Reshaping a minibinder for a putative bacterial ATPase

The target is a putative ATPase from Gammaproteobacteria, possibly a single domain of it. Its binding site takes in several beta strands and the helices and loops around them. The binder is a 75-residue miniprotein with one strand and three helices.

Target sequence: MIARYANADVERISAVTSGVKEIREAIERARQNRNAGRRTILFVDEVHRFNKSQQDAFLPHIEDGTITFIGATTENPSFELNSALLSRARVYLLKSLEYRGY

Starting binder: GETIYFIFPLDDEMERAFAKVEAIFSEEQLTELFQKVLEQTKGDPPEAAAYAFFLLEEAAEEAEEEAEKEEESSE

Modelled complex:
């Protein structure tokens, strides 16, 4: 099974249903994964729903390589996300087959 | 369908490497890659995002090595 891309674990957090506790737990698992030689890709769905403090909680761990952060949002990130999060970001606009929204 | 933004905050090394990839490939080409990967994973965003990031990381490393090779071969 090659679903674990480049020896990475992929985890999903939904900003709609998650808070500080879920963020801390994901970062701790990522730290454990890194100690075991594995990368953690952390996909944050509807990332604009996290407030400034929650978005900022990821930054040290992105910068030191503990997590590979991938955010997703249907809102324009320039208006909705912290400039600190965006300053080093690449943003791509896609048509969603994944968000089979209702 | 619905339009979605994928956001990839990068560390210093990957930011520099991705800039080299973007100098070689247009944003339209990179968007098409991400779109194709999303379709191939049957619309599963975490899996699609992870695979696309892995492919871009490999391309960025190749672009960086090619640039160093060009500097070294200047005689």
């Amino acid at each position: 099974m090659i679903a674990r891309y480049a020896n990475a674990d992929v985890e999903r957090i939904s900003a709609v249903t998650s808070g500080v506790k879920e963020i801390r737990e994901a970062i701790e698992r990522a730290r454990q994964n890194r100690n075991a030689g594995r990368r953690t890709i952390l996909f944050v769905d509807e990332v604009h729903r996290f407030n400034k403090s929650q978005q900022d909680a990821f930054l040290p761990h992105i910068e030191d390589g503990t997590i590979t952060f991938i955010g997703a949002t249907t809102e324009n990130p320039s208006f909705e996300l912290n400039s600190a999060l965006l300053s080093r970001a690449r943003v791509y606009l896609l048509k969603s087959l994944e968000y089979r929204g209702y | 369908g619905e339009t979605i933004y994928f956001i990839f905050p990068l560390d210093d090394e990957m930011e520099r490497a991705f800039a080299k990839v973007e100098a070689i490939f247009s944003e339209e080409q990179l968007t098409e890659l991400f779109q194709k990967v999303l379709e191939q994973t049957k619309g599963d965003p975490p899996e699609a995002a992870a695979y696309a990031f892995f492919l871009l990381e490999e391309a960025a490393e190749e672009a960086e090595e090619e640039a160093e090779k060009e500097e070294e071969s200047s005689e």

The structures and binding effects that follow may be plausible, but all are predictions and none is measured. In the starting model, the binder's strand pairs backbone to backbone with two target stretches, around G71 and Y92, while its helices cover the neighbouring side chains. Each variant makes swaps in the parent, the best design so far, and is compared with it.

Problem: Assume Q35K is introduced. Is binding predicted to drop?

Solution: Yes, it is predicted to drop. Binder Q35, in the second helix, rests against target K95 and hydrogen-bonds to its backbone. A lysine here may be repelled by K95, though the variant cannot be placed reliably enough to tell. The parent stays.

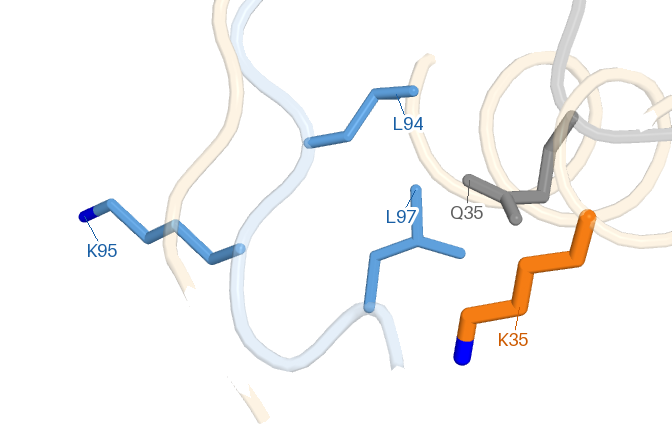
Q35K near target L94, K95 and L97, with the old side chain gray, the new one orange and target residues blue. Dashes in these pictures mark polar contacts in a single prediction; some don't hold up in repeat predictions, and the text doesn't count them.

Problem: Could L38M weaken the predicted interaction?

Solution: Yes, it likely does, so leucine stays. Binder L38, also in the second helix, only grazes target K95, S96 and L97. The methionine variant has no dependable placement, and such light contacts do not explain the loss.

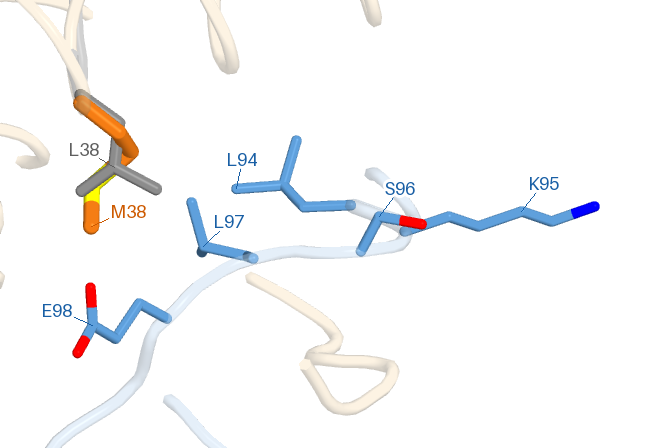
L38M beside the target stretch from L94 to E98.

Problem: Is D12Y/E15Y/Y51F expected to be harmful or helpful?

Solution: Very harmful, apparently, and it is discarded. Binder D12 and E15, in the first helix, both form salt bridges with target R88, while binder Y51 just brushes the target's Y5. Removing both negative charges is a plausible cause, but the variant's position is uncertain and no swap is isolated.

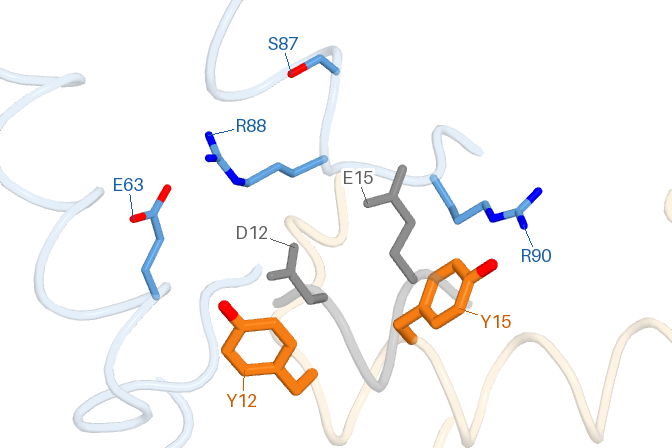
D12Y and E15Y near target E63, S87, R88 and R90.

Problem: Does L10Q/Y51N leave predicted binding increased, decreased or unchanged?

Solution: Decreased, so the parent stands. Binder L10, in the loop after the strand, lies against target R90 and makes a backbone hydrogen bond with R88. Glutamine may cover the arginine's hydrocarbon stem less well. With no trustworthy model, and peripheral Y51 shrinking too, that remains a guess.

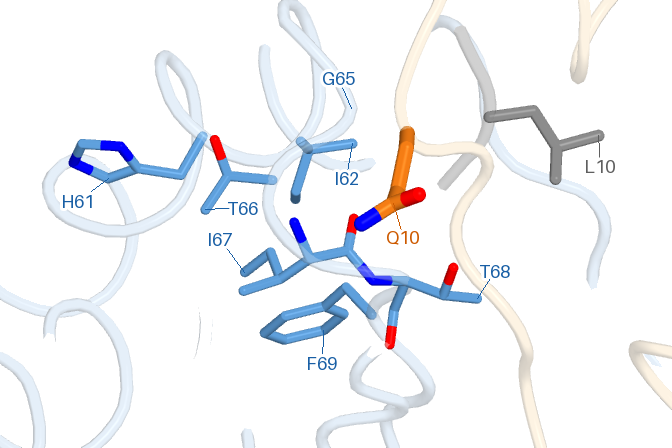
L10Q, laid onto the earlier design's pose, near target H61, I62 and G65 through F69.

Problem: Suppose E39T/A49D/F53W goes in. Does predicted binding fall?

Solution: Yes, and none of the swaps is kept. Binder E39 touches target L97. In the third helix, A49 sits against target F43 and I70, and F53 against T68. The variant finds no clear arrangement. Burying aspartate in a greasy patch would be costly, though the other swaps may share the blame.

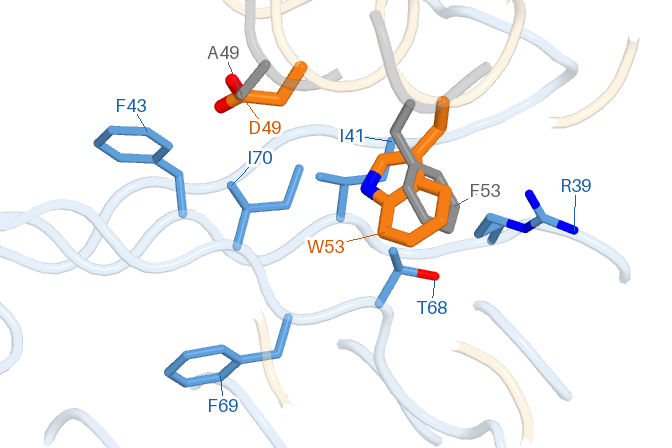
A49D and F53W, laid onto the earlier design's pose, near target I41, F43, T68 and I70.

Problem: Could E27K loosen the modelled interaction?

Solution: Unlikely; it should stay similar. Binder E27, in the second helix, has no lasting target contact, whereas lysine hydrogen-bonds to the backbone of target V91 and lies along Y92. Binder F18 also gains Y92, while A50 loses target I41. The new contacts bring no clear benefit, and the parent is retained.

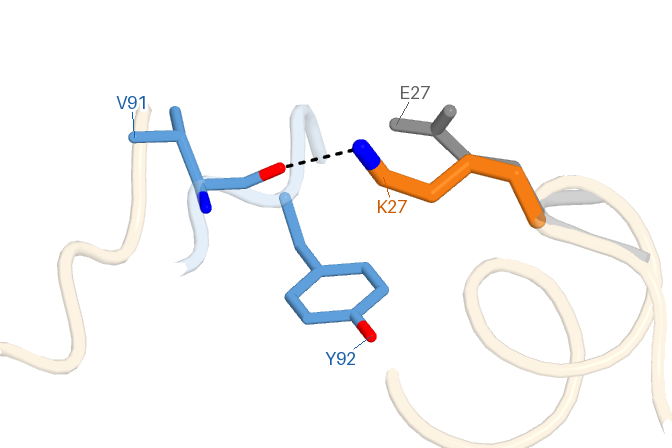
E27K beside target V91 and Y92.

Problem: Is I7H predicted to hurt or help?

Solution: To hurt, so isoleucine remains. Binder I7, mid-strand, pairs with the backbone of target G71 and nestles against P77, L81 and V91. A polar ring probably suits this hydrophobic pocket poorly, although the histidine variant's placement is unresolved.

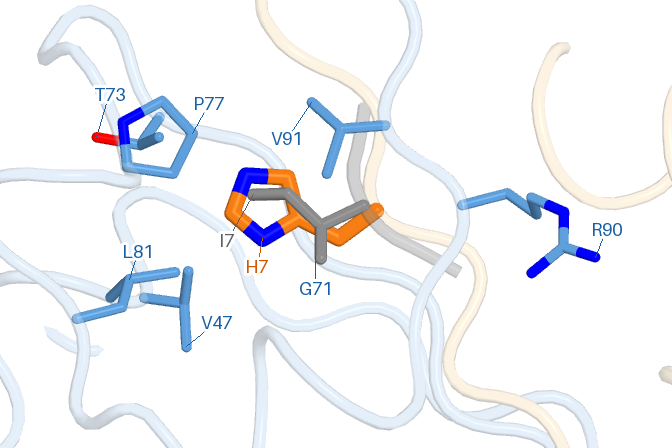
I7H among target V47, G71, P77, L81 and V91.

Problem: Classify predicted binding with T3H/L38Y/E58A as increased, decreased or unchanged.

Solution: Increased, and this becomes the parent. On the binder's strand, histidine keeps threonine's contact with target L93 and adds K95. Y38 settles against target L94, S96 and L97, where leucine made only glancing contact. Position 58 has no consistent contact before or after. Binder E22 loses its hydrogen bond to target Y92, and A50 loses target Y5. Broader coverage by the two rings may explain the gain, but neither is tested alone.

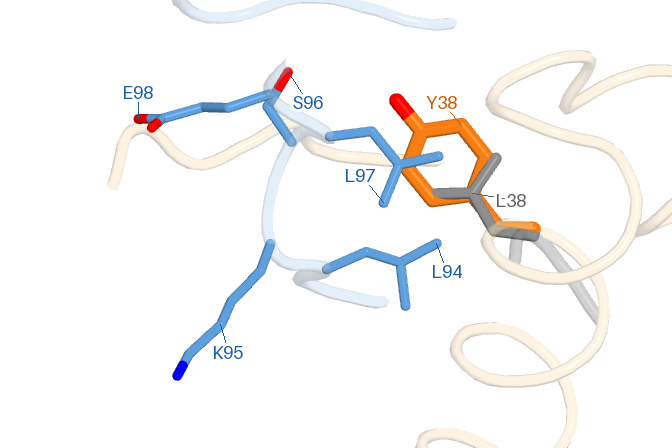
L38Y alongside target L94 through E98.

Problem: Assume P45K is introduced. Is binding expected to drop?

Solution: No, it is expected to rise, and the swap is carried forward. Binder P45, at the start of the third helix, touches target F43. Lysine preserves that contact and adds a salt bridge to the target's D45, the likely source of the gain. Elsewhere, binder E15 gains packing against target R88 and I4 slips off A72.

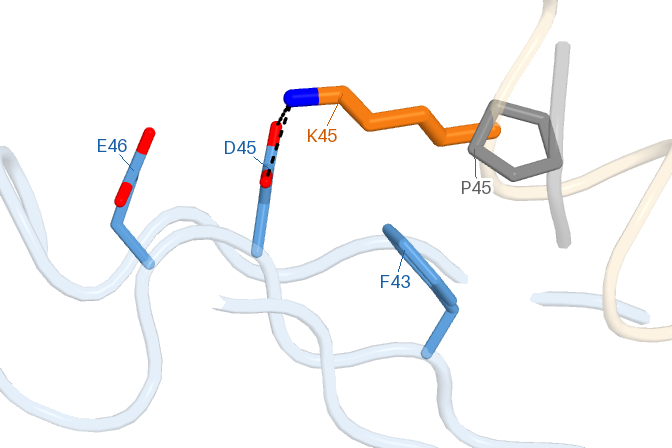
P45K near target F43, D45 and E46.

Problem: Could P9V weaken predicted binding?

Solution: Unlikely; it should strengthen it, making this the new parent. Valine, at the end of the binder's strand, keeps proline's contacts with target I62, F69 and L85 and adds R88. It also has the backbone NH that proline lacks, and a backbone hydrogen bond to F69 appears, probably extending the strand pairing. Binder I4 regains target A72, while E15 lets go of R88, so that salt bridge seems dispensable here.

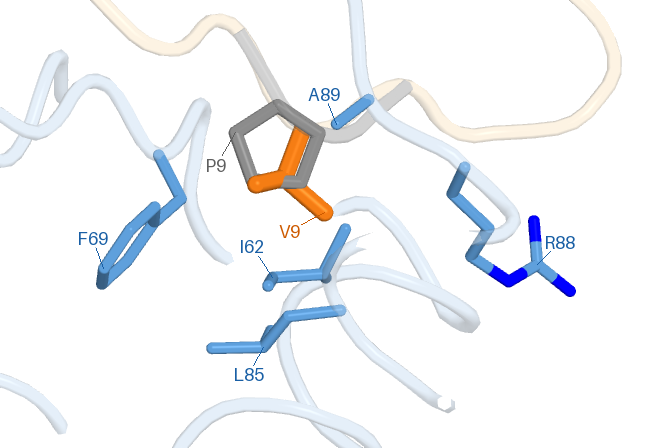
P9V among target I62, F69, L85, R88 and A89.

Problem: Is F8V/L30V harmful or helpful in the prediction?

Solution: Neither, apparently, so the parent is unchanged. Binder V8 holds on to target I70 and Y92 and to the backbone bond with R90, and V30 still meets Y92. Binder F6 loses target F43 and F18 loses R90, but smaller hydrophobic side chains seem adequate at both swapped positions.

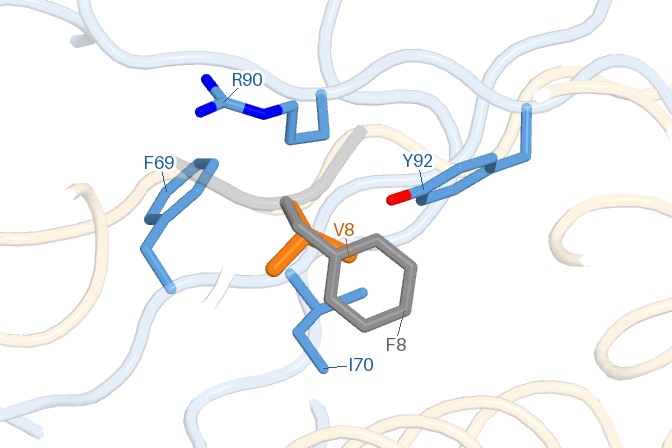
F8V near target F69, I70, R90 and Y92.

Problem: With F6M, is computed binding increased, decreased or unchanged?

Solution: Decreased, so phenylalanine stays. Binder F6 reaches from the strand to target F43, A72 and L94. Methionine keeps the backbone bond to Y92 but packs only against L94, and binder I4 loses A72 as well. A broad, rigid ring probably fills this space better than a flexible chain.

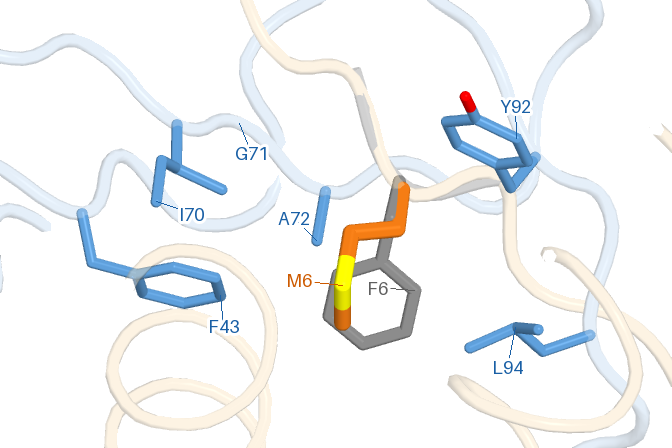
F6M among target F43, I70, A72, Y92 and L94.

Problem: Suppose A49V is made. Is binding predicted to fall?

Solution: Yes, and the swap is dropped. Binder A49 fits against target F43 and I70, but valine holds no stable contact. Binder K45 loses F43, I4 loses A72 and E22 packs less against R90, despite new contacts from M14, F18 and D44. The branched side chain may be too bulky, nudging the helix aside.

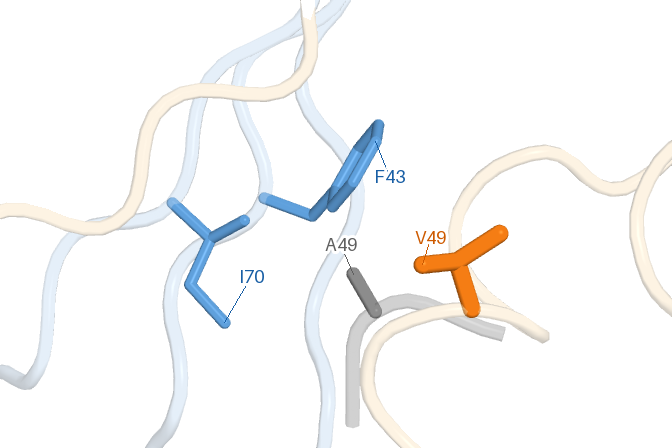
A49V facing target F43 and I70.

Problem: Could F6V/E39L/P46L weaken the modelled interaction?

Solution: Yes, probably by a lot, so the parent holds. Binder V6 retains target L94 and the Y92 backbone bond but gives up F43 and A72. L39 still touches target L97, and L46 adds V10 to proline's contacts with R12 and F43. Binder I4 loses packing on A72 and L94, and I7 on L81. The damage at position 6 echoes F6M, though the other swaps may contribute.

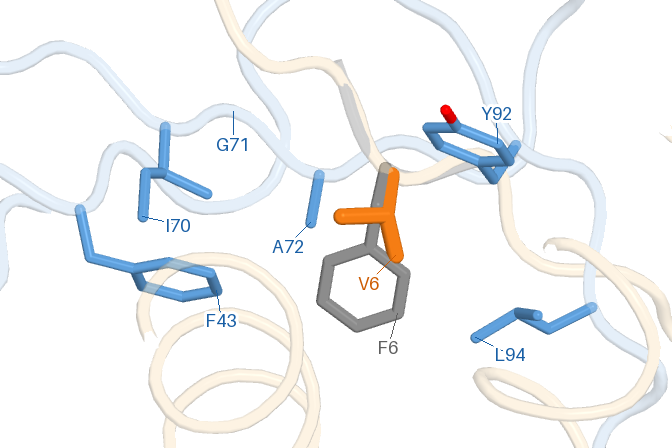
F6V among target F43, I70, A72, Y92 and L94.

Problem: Is M14Q/E27K expected to harm or help?

Solution: To help, and both swaps enter the parent. Binder M14 has no persistent contact, while glutamine skims target R39 and T68. K27 again bonds to the backbone of target V91, which glutamate only grazes, and lies along Y92. Binder I4 loses A72 and F18 loses R90. Since E27K alone was neutral in an earlier parent, the gain could come from Q14, the pairing or the changed background.

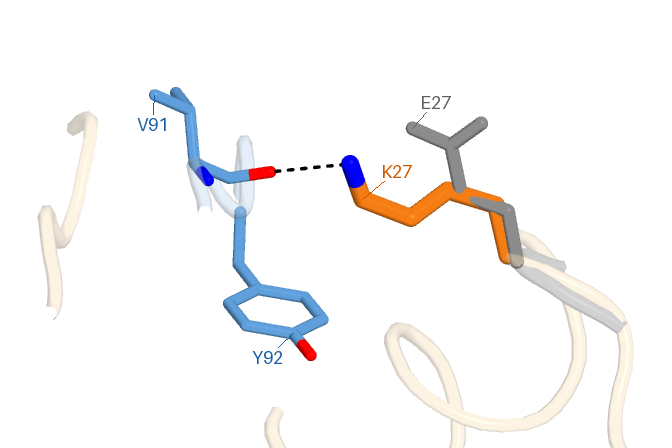
E27K next to target V91 and Y92.

Problem: Classify the predicted effect of F18Y/A50G on binding as an increase, a decrease or no change.

Solution: A decrease, so neither is kept. Binder F18 hardly reaches target R90, while tyrosine packs against R90 and Y92 and hydrogen-bonds to the latter. Replacing A50 with glycine leaves only faint contact with target V10 and I41, and binder F54 loses A8 and I41. Binder I4, I7 and L30 gain contacts, but glycine may loosen the third helix enough to outweigh them. The swaps are not tested separately.

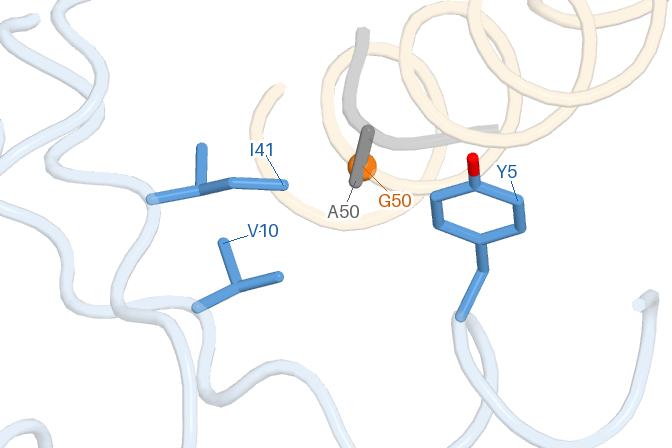
A50G near target Y5, V10 and I41.

The best design overall carries T3H/P9V/M14Q/E27K/L38Y/P45K/E58A. It is predicted to bind far better than the start, with a confidently modelled interface.

Final binder: GEHIYFIFVLDDEQERAFAKVEAIFSKEQLTELFQKVYEQTKGDKPEAAAYAFFLLEAAAEEAEEEAEKEEESSE

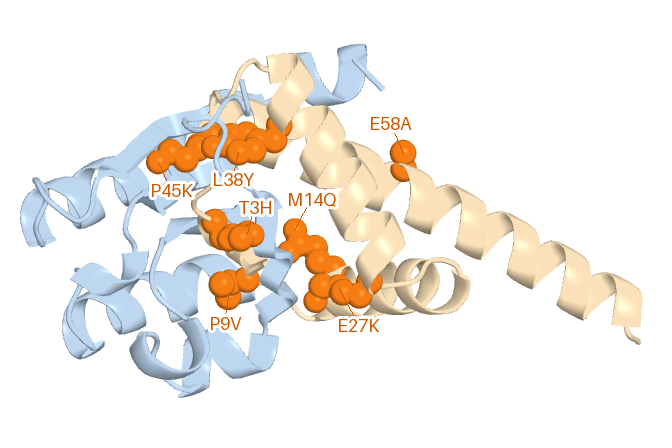
The final complex, with the target pale blue, the binder pale orange and side chains that differ from the start as orange spheres.

For this target, the predictions favor a binder strand paired along both sides, with phenylalanine at 6, isoleucine at 7 and valine at 9 filling hydrophobic spaces. Binder positions 8 and 30 tolerate valine together. Around the strand, the models favor glutamine at 35, lysine at 45 opposite target D45, and an acidic residue at 12 facing target R88. Rings at 3 and 38 and the Q14/K27 pair are supported only in combination.

The predictions argue against a polar ring at binder position 7, losing the ring at 6, lysine at 35, methionine at 38 and anything bulkier than alanine at 49. More tentatively, they discourage glutamine at 10, glycine at 50 and removing both acids near target R88.